# Editing a minibinder against methylglyoxal synthase

The target was bacterial methylglyoxal synthase.

Target sequence: MRAPGGIQRPRARFDSGVRTVQTRQRLAIIAHDGKKADLVAFATFNRSRLSEYELVATGATGDLLRDKVGLDVESVTPGPHGGDVQIASRVVEGEVDAVIFLVDPLDKHPHDPDIQTLLRICNVRNVPLATNIATADVLISSPLLEGLRVAS

Starting binder: GLSLVSKEEIDEFLDEIEENIEDVDVDEKIAVEDYKRFIKELPDEDLKDHMKSPVGQYYTKKMIYAQYKRNPEKKEKALERLEKLVEKLEKQ

Co-folded model of the target and the binder:
Amino acid sequence: MRAPGGIQRPRARFDSGVRTVQTRQRLAIIAHDGKKADLVAFATFNRSRLSEYELVATGATGDLLRDKVGLDVESVTPGPHGGDVQIASRVVEGEVDAVIFLVDPLDKHPHDPDIQTLLRICNVRNVPLATNIATADVLISSPLLEGLRVAS
Amino acid sequence: GLSLVSKEEIDEFLDEIEENIEDVDVDEKIAVEDYKRFIKELPDEDLKDHMKSPVGQYYTKKMIYAQYKRNPEKKEKALERLEKLVEKLEKQ
């Protein structure tokens, strides 16, 4: 889906039905503190599949994935408004192919990352967004996402 | 309560799933083995909390589906056993 603002993206990244299997999809991961245990479970179960992605995460989330799961993850540099703004910036720039943001609906912290900004940007850019474990599982296993890595 | 679930009972349930993996691709088999190792290394109270949690139940069901892909009767029995295990955990 092209952006709603009428901006048409170039189609140069799609060859004539052939896509190199060496191009890794870029997956961004964010988890509220209350969902970090769920993240570890998800990442452990899916370690092999997640290792096929180029992973970027917020700082604490990235540390957890490296330390507890052994994944190779880039941590974004925190800005004044936190790592979720850095992830949102990458989505706007077309540098992220899918987002996992594990949201804690019981979160009462005023400074925890806010899903609303990222939700809006992912919708505008038509970037897949998963906000719970079951959806994240479906997302990283989807033939559509794998089709971008192994096109014919 | 009188029907307390022990770590041993949880471990026996999980081991039964691993023992019967029959038709699983390599990646799915690795995922199940990695996840079981993660669970078995949890402290007892964390293991119990995980097993009764929605995410813990979700992944336990995925293991059961992988194990009994070709055997609907055994799959349904394992799911019933999981349900009973969770009910006991929620009562203690």

No experiment stands behind the structures or binding outcomes described here; all are computed predictions.

## 1. Tyr58Met and Tyr59Lys

The binder with Tyr58Met and Tyr59Lys was predicted to be a far weaker hit than the starting design, which remained the incumbent (the best design so far). In binder helix 4, Tyr58 had rested against target Ile133, Ala134 and Asp137, while Tyr59 had covered target Ala41, Phe42, Phe45, Ile133 and Asp137. Both had hydrogen-bonded to Asp137, and Tyr59 also to target Asn46.

The mutant could not be placed reliably on the target. Removing both rings and bringing a charge to a largely hydrophobic patch probably explained this, though neither edit could be blamed alone.

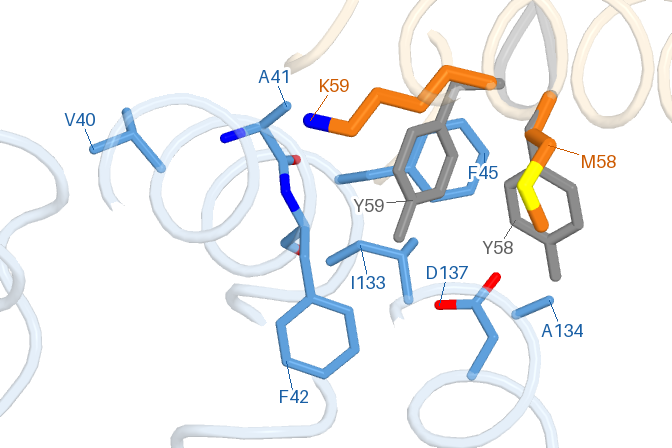
Tyr58Met and Tyr59Lys laid onto the earlier pose, with old side chains gray, new ones orange and target residues, including Phe42, Phe45, Ile133 and Asp137, blue. In every panel, a dashed line is a polar contact in that particular model; the text counts only contacts that most of the models share.

## 2. Lys62Arg

The Lys62Arg mutant was modelled as binding less tightly than the incumbent and was dropped. At this helix 4 position, lysine and arginine both lay against target Phe45 and formed a salt bridge with target Asp137, so the contacts did not explain the loss. Perhaps the broad guanidinium group fitted less comfortably than lysine's small amine.

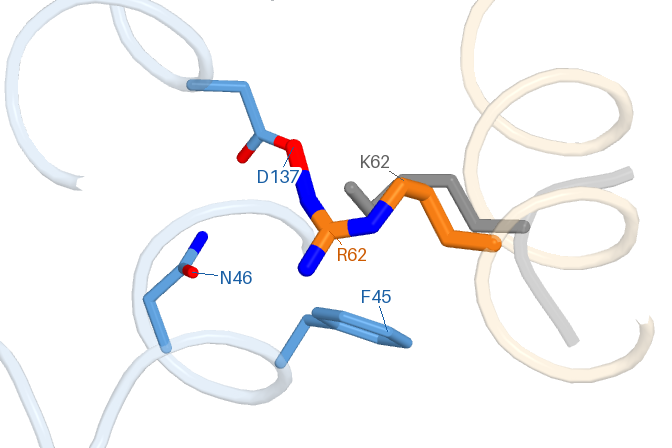
Lys62Arg with target Phe45, Asn46 and Asp137.

## 3. Asp34Trp and Val55Lys

After Asp34Trp and Val55Lys, predicted binding deteriorated sharply, and the incumbent stayed. Binder Asp34 in helix 2 had formed a salt bridge with target Arg47, and binder Val55 in helix 4 had nestled against target Asp38 and Ile133. No trustworthy arrangement emerged for the mutant. A long, charged lysine may have suited the valine's site poorly, but the bulky tryptophan could also have contributed.

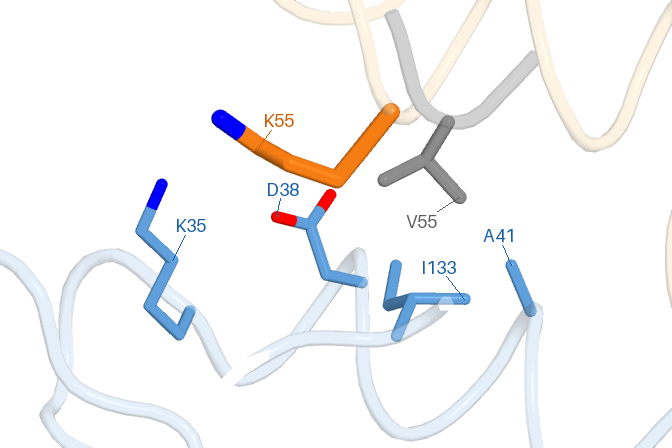
Val55Lys with target Lys35, Asp38, Ala41 and Ile133.

## 4. Ala31Ser

In the modelled complex, the Ala31Ser mutant bound about as favorably as the incumbent and did not replace it. The alanine in binder helix 2 had touched target Phe45. Serine preserved that contact and added a hydrogen bond to the Phe45 backbone. A hydroxyl must give up water to make such a bond, which may have cancelled the benefit.

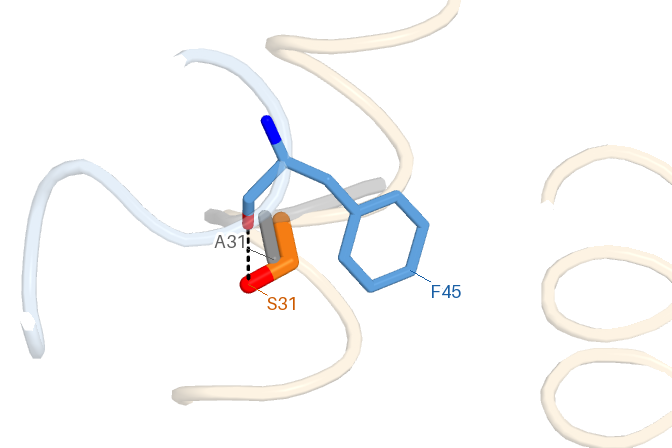
Ala31Ser beside target Phe45.

## 5. Phe38Trp

Predicted binding strength for the Phe38Trp mutant was higher than for the incumbent, so it took over. From binder helix 2, the old and new rings both lay across target Val40, Ala41 and Thr44. Since the partners were unchanged, a plausible reading is that the larger indole covered these small side chains more completely.

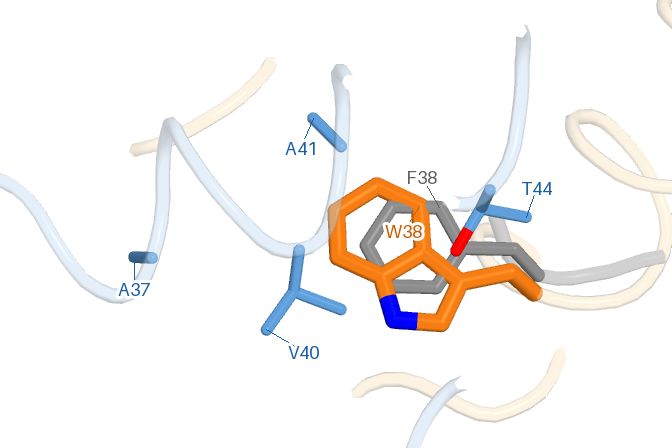
Phe38Trp with target Ala37, Val40, Ala41 and Thr44.

## 6. Ala31Ser and Ala66Ile

Adding Ala31Ser and Ala66Ile gave a stronger predicted hit than the incumbent, and both edits were carried forward with Phe38Trp. Binder Ser31 again hydrogen-bonded to the backbone of target Phe45. In binder helix 4, Ile66 reached Phe45, whereas alanine had made no lasting contact. Meanwhile, binder Tyr58 lost contact with target Ile133, and binder Tyr59 with target Ala41.

The serine's earlier neutral result made extra hydrophobic cover from isoleucine a tempting explanation. However, Ala66Ile was never tried alone, so the gain belonged to the pair.

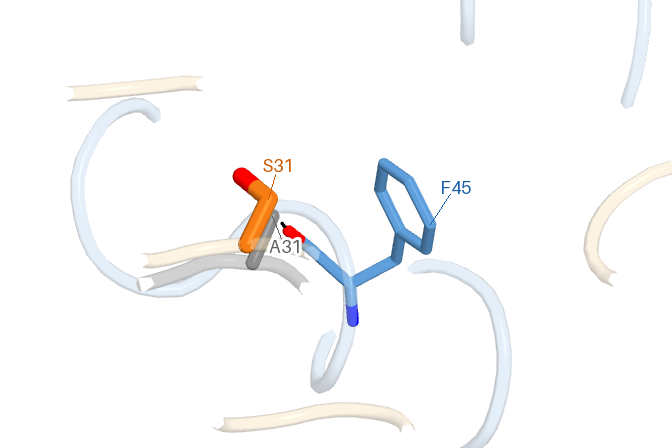
Ala31Ser, one edit of the pair, with target Phe45.

## 7. Ile30Asp

Computed binding after Ile30Asp remained comparable, and the incumbent was retained. Neither side chain at this helix 2 position engaged the target steadily, which probably explained why such a large chemical change was tolerated. Binder Arg37 no longer sat close to the similarly charged target Arg47, but this brought no evident benefit.

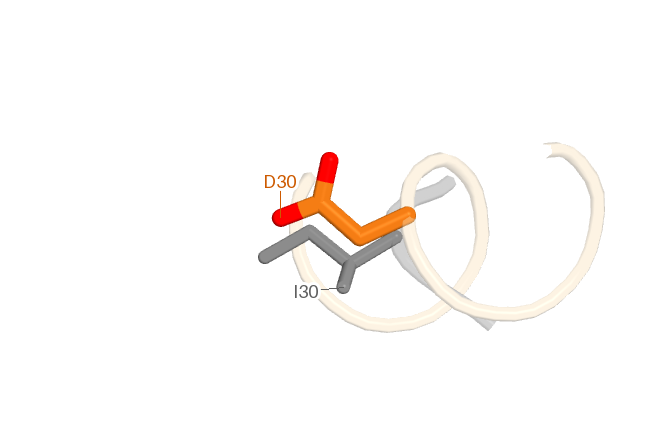
Ile30Asp, with no target residue near enough to be drawn.

## 8. Lys62Pro

The Lys62Pro mutant was predicted to bind far less tightly than the incumbent and was discarded. Its position on the target was uncertain. Proline could supply neither lysine's salt bridge to target Asp137 nor its long reach along target Phe45. It also lacks the backbone NH that a helix uses for hydrogen bonding, so it may have distorted helix 4 and displaced the nearby tyrosines.

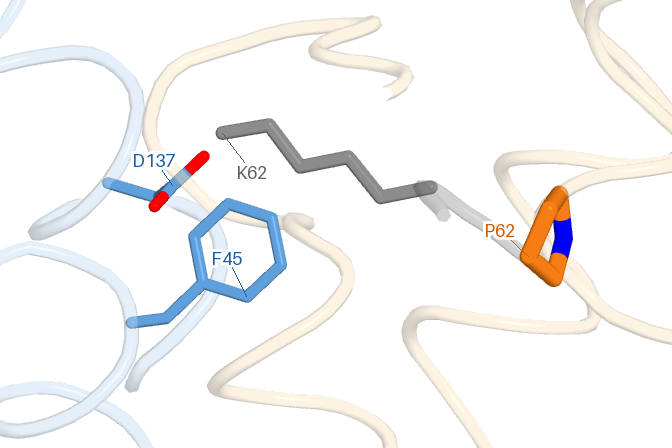
Lys62Pro laid onto the earlier pose, with target Phe45 and Asp137.

## 9. Asp27Leu

In the computed complex, the Asp27Leu mutant bound about as favorably as the incumbent, and the edit was not kept. Aspartate and leucine alike only grazed target Ser48 from binder helix 2. A hydrophobic side chain generally helps when it becomes buried, and this peripheral site apparently offered little burial.

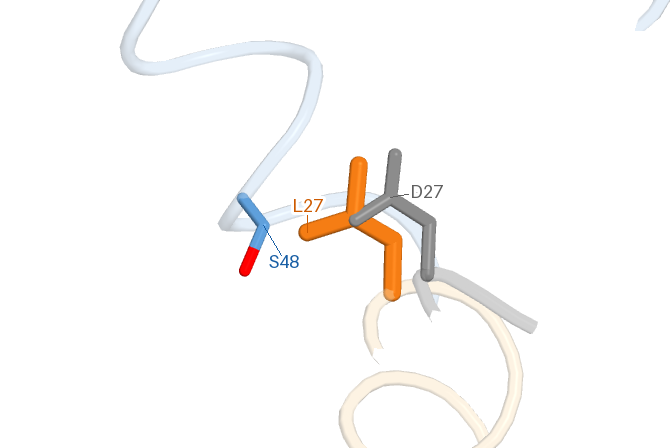
Asp27Leu near target Ser48.

## 10. Asp34Gly

Expected binding strength for the Asp34Gly mutant was level with the incumbent's, so the aspartate stayed. Its salt bridge to target Arg47 disappeared in the mutant, where glycine merely brushed target Thr44. This suggested that the bridge contributed little overall, as is common when water competes for both charges.

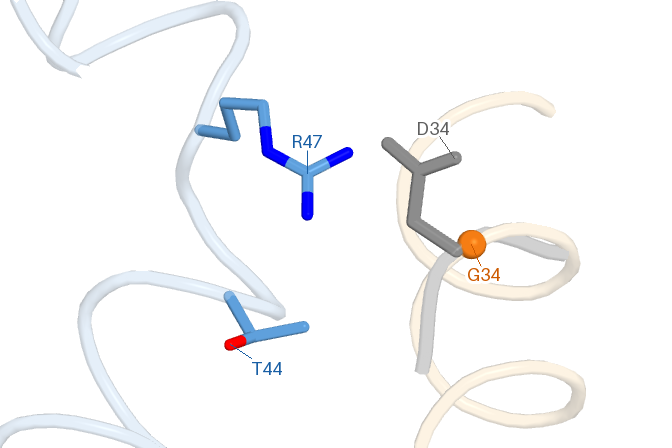
Asp34Gly with target Thr44 and Arg47.

## 11. Val55Leu

The binder with Val55Leu was a far weaker predicted hit than the incumbent and was rejected. Leucine kept valine's contacts with target Asp38 and Ile133 and added target Ala41, while binder Met63 gained contact with target Phe45.

Those additions gave no obvious reason for so large a loss. One possibility is that the site had room only for a compact residue, and the longer leucine shifted how helix 4 sat. Touching more of the target did not guarantee a better prediction.

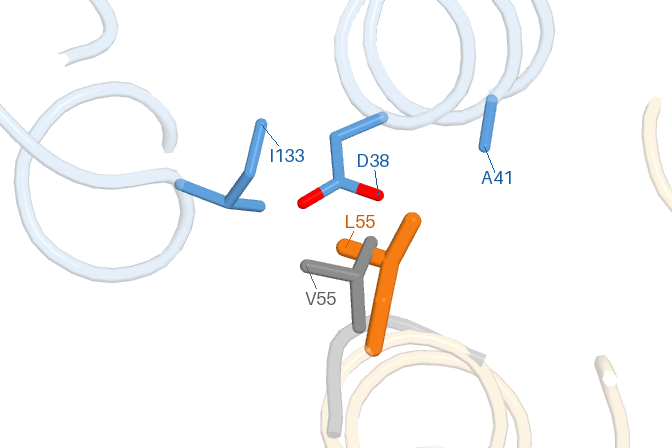
Val55Leu with target Asp38, Ala41 and Ile133.

## 12. Arg37Gln

The Arg37Gln mutant was modelled as binding about as tightly as the incumbent, which kept its place. Arginine in binder helix 2 had put a positive charge near target Arg47, whereas glutamine made no persistent contact. Removing a repulsion might sound helpful, but this one was probably mild, since long, flexible side chains can move apart and be screened by solvent.

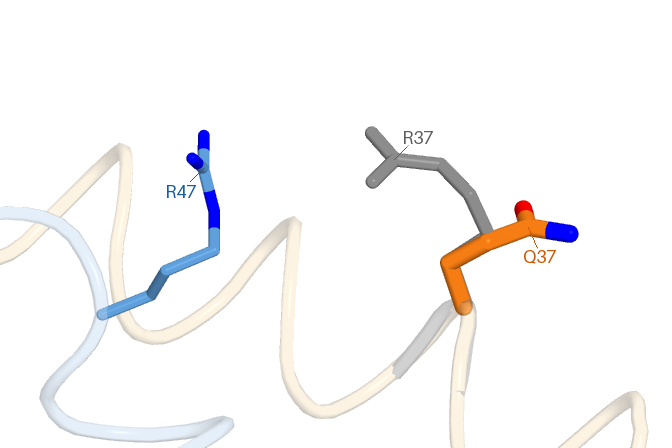
Arg37Gln near target Arg47.

## 13. Tyr35His

Predicted binding deteriorated after Tyr35His, and the edit was dropped. The tyrosine in binder helix 2 had leaned on target Phe45. Histidine did too, and also reached target Ala41, so no lost partner accounted for the result. Its smaller, more polar ring was perhaps a poorer match for this hydrophobic surface.

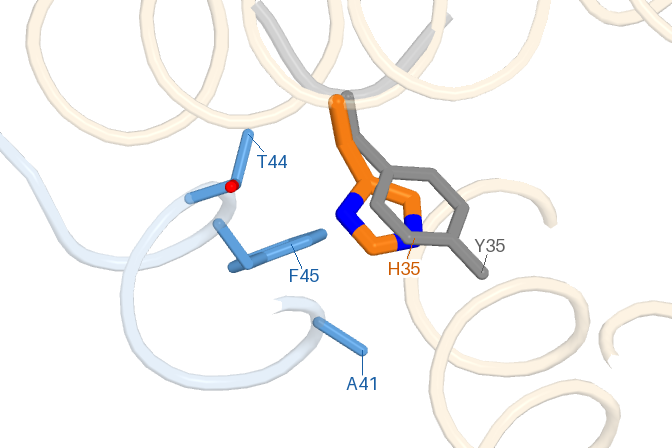
Tyr35His with target Ala41, Thr44 and Phe45.

## 14. Asp34Asn

In the predicted complex, the Asp34Asn mutant bound about as favorably as the incumbent and was not adopted. Asparagine kept roughly the shape of aspartate without its charge, trading the salt bridge for glancing contacts with target Thr44 and Arg47. Together with the glycine result, this argued that binder position 34 did not need a negative charge.

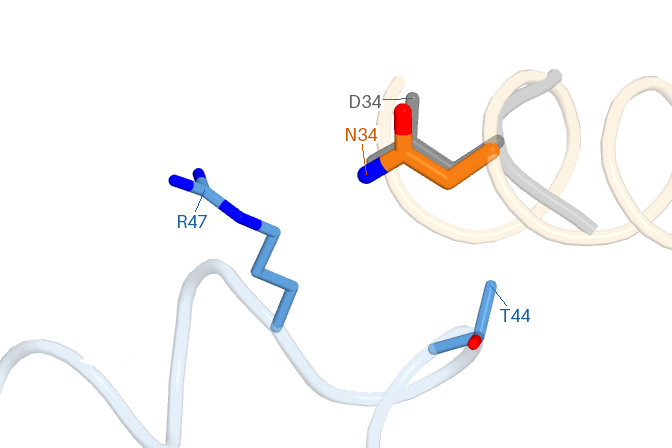
Asp34Asn with target Thr44 and Arg47.

## 15. Tyr58Val

Computed binding strength for the Tyr58Val mutant was far lower than for the incumbent, so the tyrosine stayed. Binder Tyr58 had lain against target Ala134 and Asp137 and hydrogen-bonded to the latter. Valine, short and lacking a hydroxyl, held no steady contact.

The effects spread: binder Trp38 lost target Thr44, and binder Tyr59 lost its hydrogen bond to target Asn46, although binder Tyr35 and Tyr59 both picked up target Ala41. Tyr58 therefore seemed to help seat the wider interface.

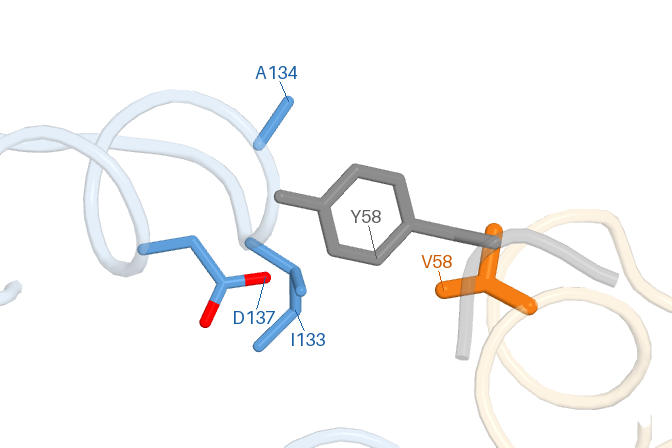
Tyr58Val with target Ile133, Ala134 and Asp137.

## 16. Ala78Leu

The binder with Ala78Leu was predicted to be a stronger hit and became the new incumbent. Neither residue at this helix 5 position made steady contact with the target, and the only new interface contact was between binder Tyr35 and target Ala41. Leucine may have improved the binder's internal packing and so adjusted its binding helices, but the contacts did not establish a cause.

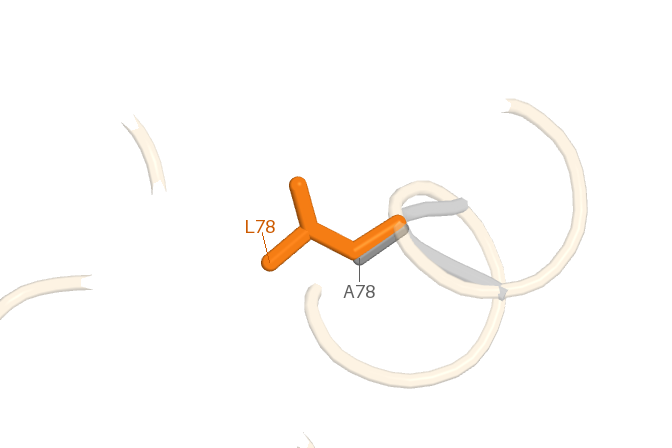
Ala78Leu with the old binder laid onto the new pose and no target residue close enough to be drawn.

## 17. Asp27Leu

On the updated background, the Asp27Leu mutant was modelled as binding about as tightly as the incumbent and was again left out. Binder Asp27 now sat near another negative charge, target Glu52. Leucine removed that pairing but only skimmed target Ser48. As with Arg37Gln, relieving a like-charge approach seemed to be worth little.

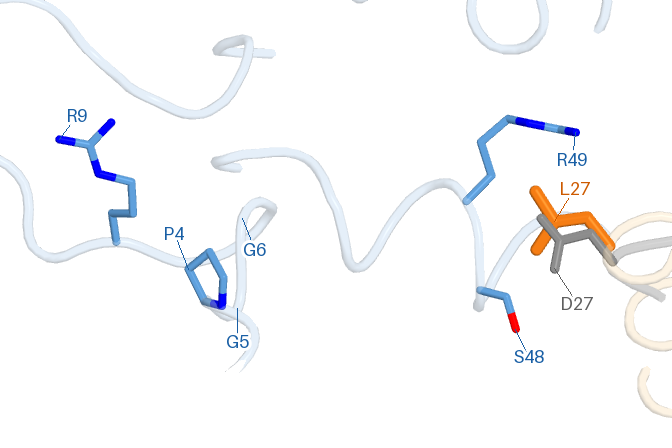
Asp27Leu with target residues including Pro4, Arg9, Ser48 and Arg49.

## 18. Asp27Leu and Ser31Asn

In the modelled complex, the mutant with Asp27Leu and Ser31Asn bound less favorably than the incumbent, and neither edit was kept. Binder Leu27 settled against target Ser48. Binder Asn31 retained serine's contact with target Phe45 and its hydrogen bond to that residue's backbone, and added a bond to Ser48. Elsewhere, binder Met63 reached Phe45, while binder Asp34 lost its salt bridge to target Arg47.

Because Asp27Leu alone had been neutral on this incumbent, suspicion fell on Ser31Asn or its combination with leucine. The salt bridge had been dispensable earlier, so the cost of fitting a larger polar group beside Phe45 seemed a likelier cause.

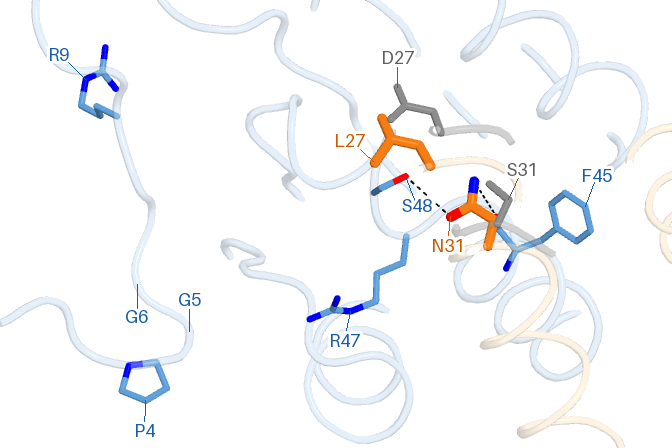
Asp27Leu and Ser31Asn with target residues including Arg9, Phe45, Arg47 and Ser48.

## The final design and what the predictions favor

The best design overall was mutant 16, carrying Ala31Ser, Phe38Trp, Ala66Ile and Ala78Leu. It was predicted to bind far better than the starting design, with a confidently modelled interface.

Final sequence: GLSLVSKEEIDEFLDEIEENIEDVDVDEKISVEDYKRWIKELPDEDLKDHMKSPVGQYYTKKMIYIQYKRNPEKKEKLLERLEKLVEKLEKQ

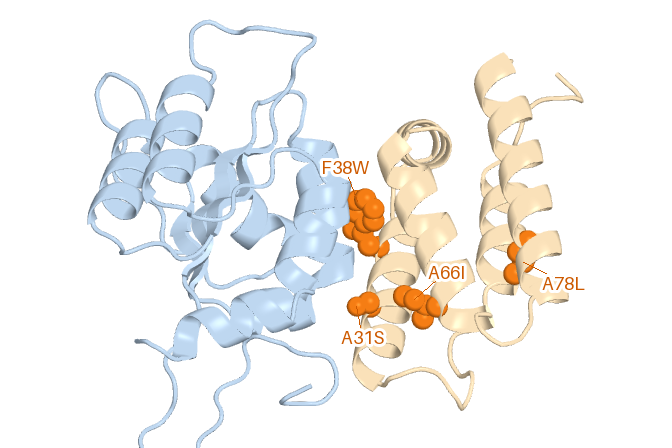
The whole final complex, with the target pale blue, the binder pale orange and side chains that differ from the start as orange spheres.

The predictions favored a binder whose helices 2 and 4 surrounded target Phe45 with hydrophobic surface and supplied polar partners to target Asp137. On binder helix 4, that meant tyrosines at 58 and 59 for both ring packing and hydrogen bonds, lysine at 62 and compact valine at 55. On helix 2, it meant tyrosine at 35, a small residue at 31 and a broad tryptophan at 38 over target Val40, Ala41 and Thr44. Binder Ile66 helped when introduced with Ser31, and Leu78 helped from outside the interface.

The models argued against shortening binder Tyr58, lengthening Val55, or putting arginine or proline at 62, histidine at 35 and probably asparagine at 31. Single edits that changed charge at binder positions 27, 30, 34 and 37 made little predicted difference, so those sites looked adaptable as long as the fit around target Phe45, Ile133 and Asp137 was preserved.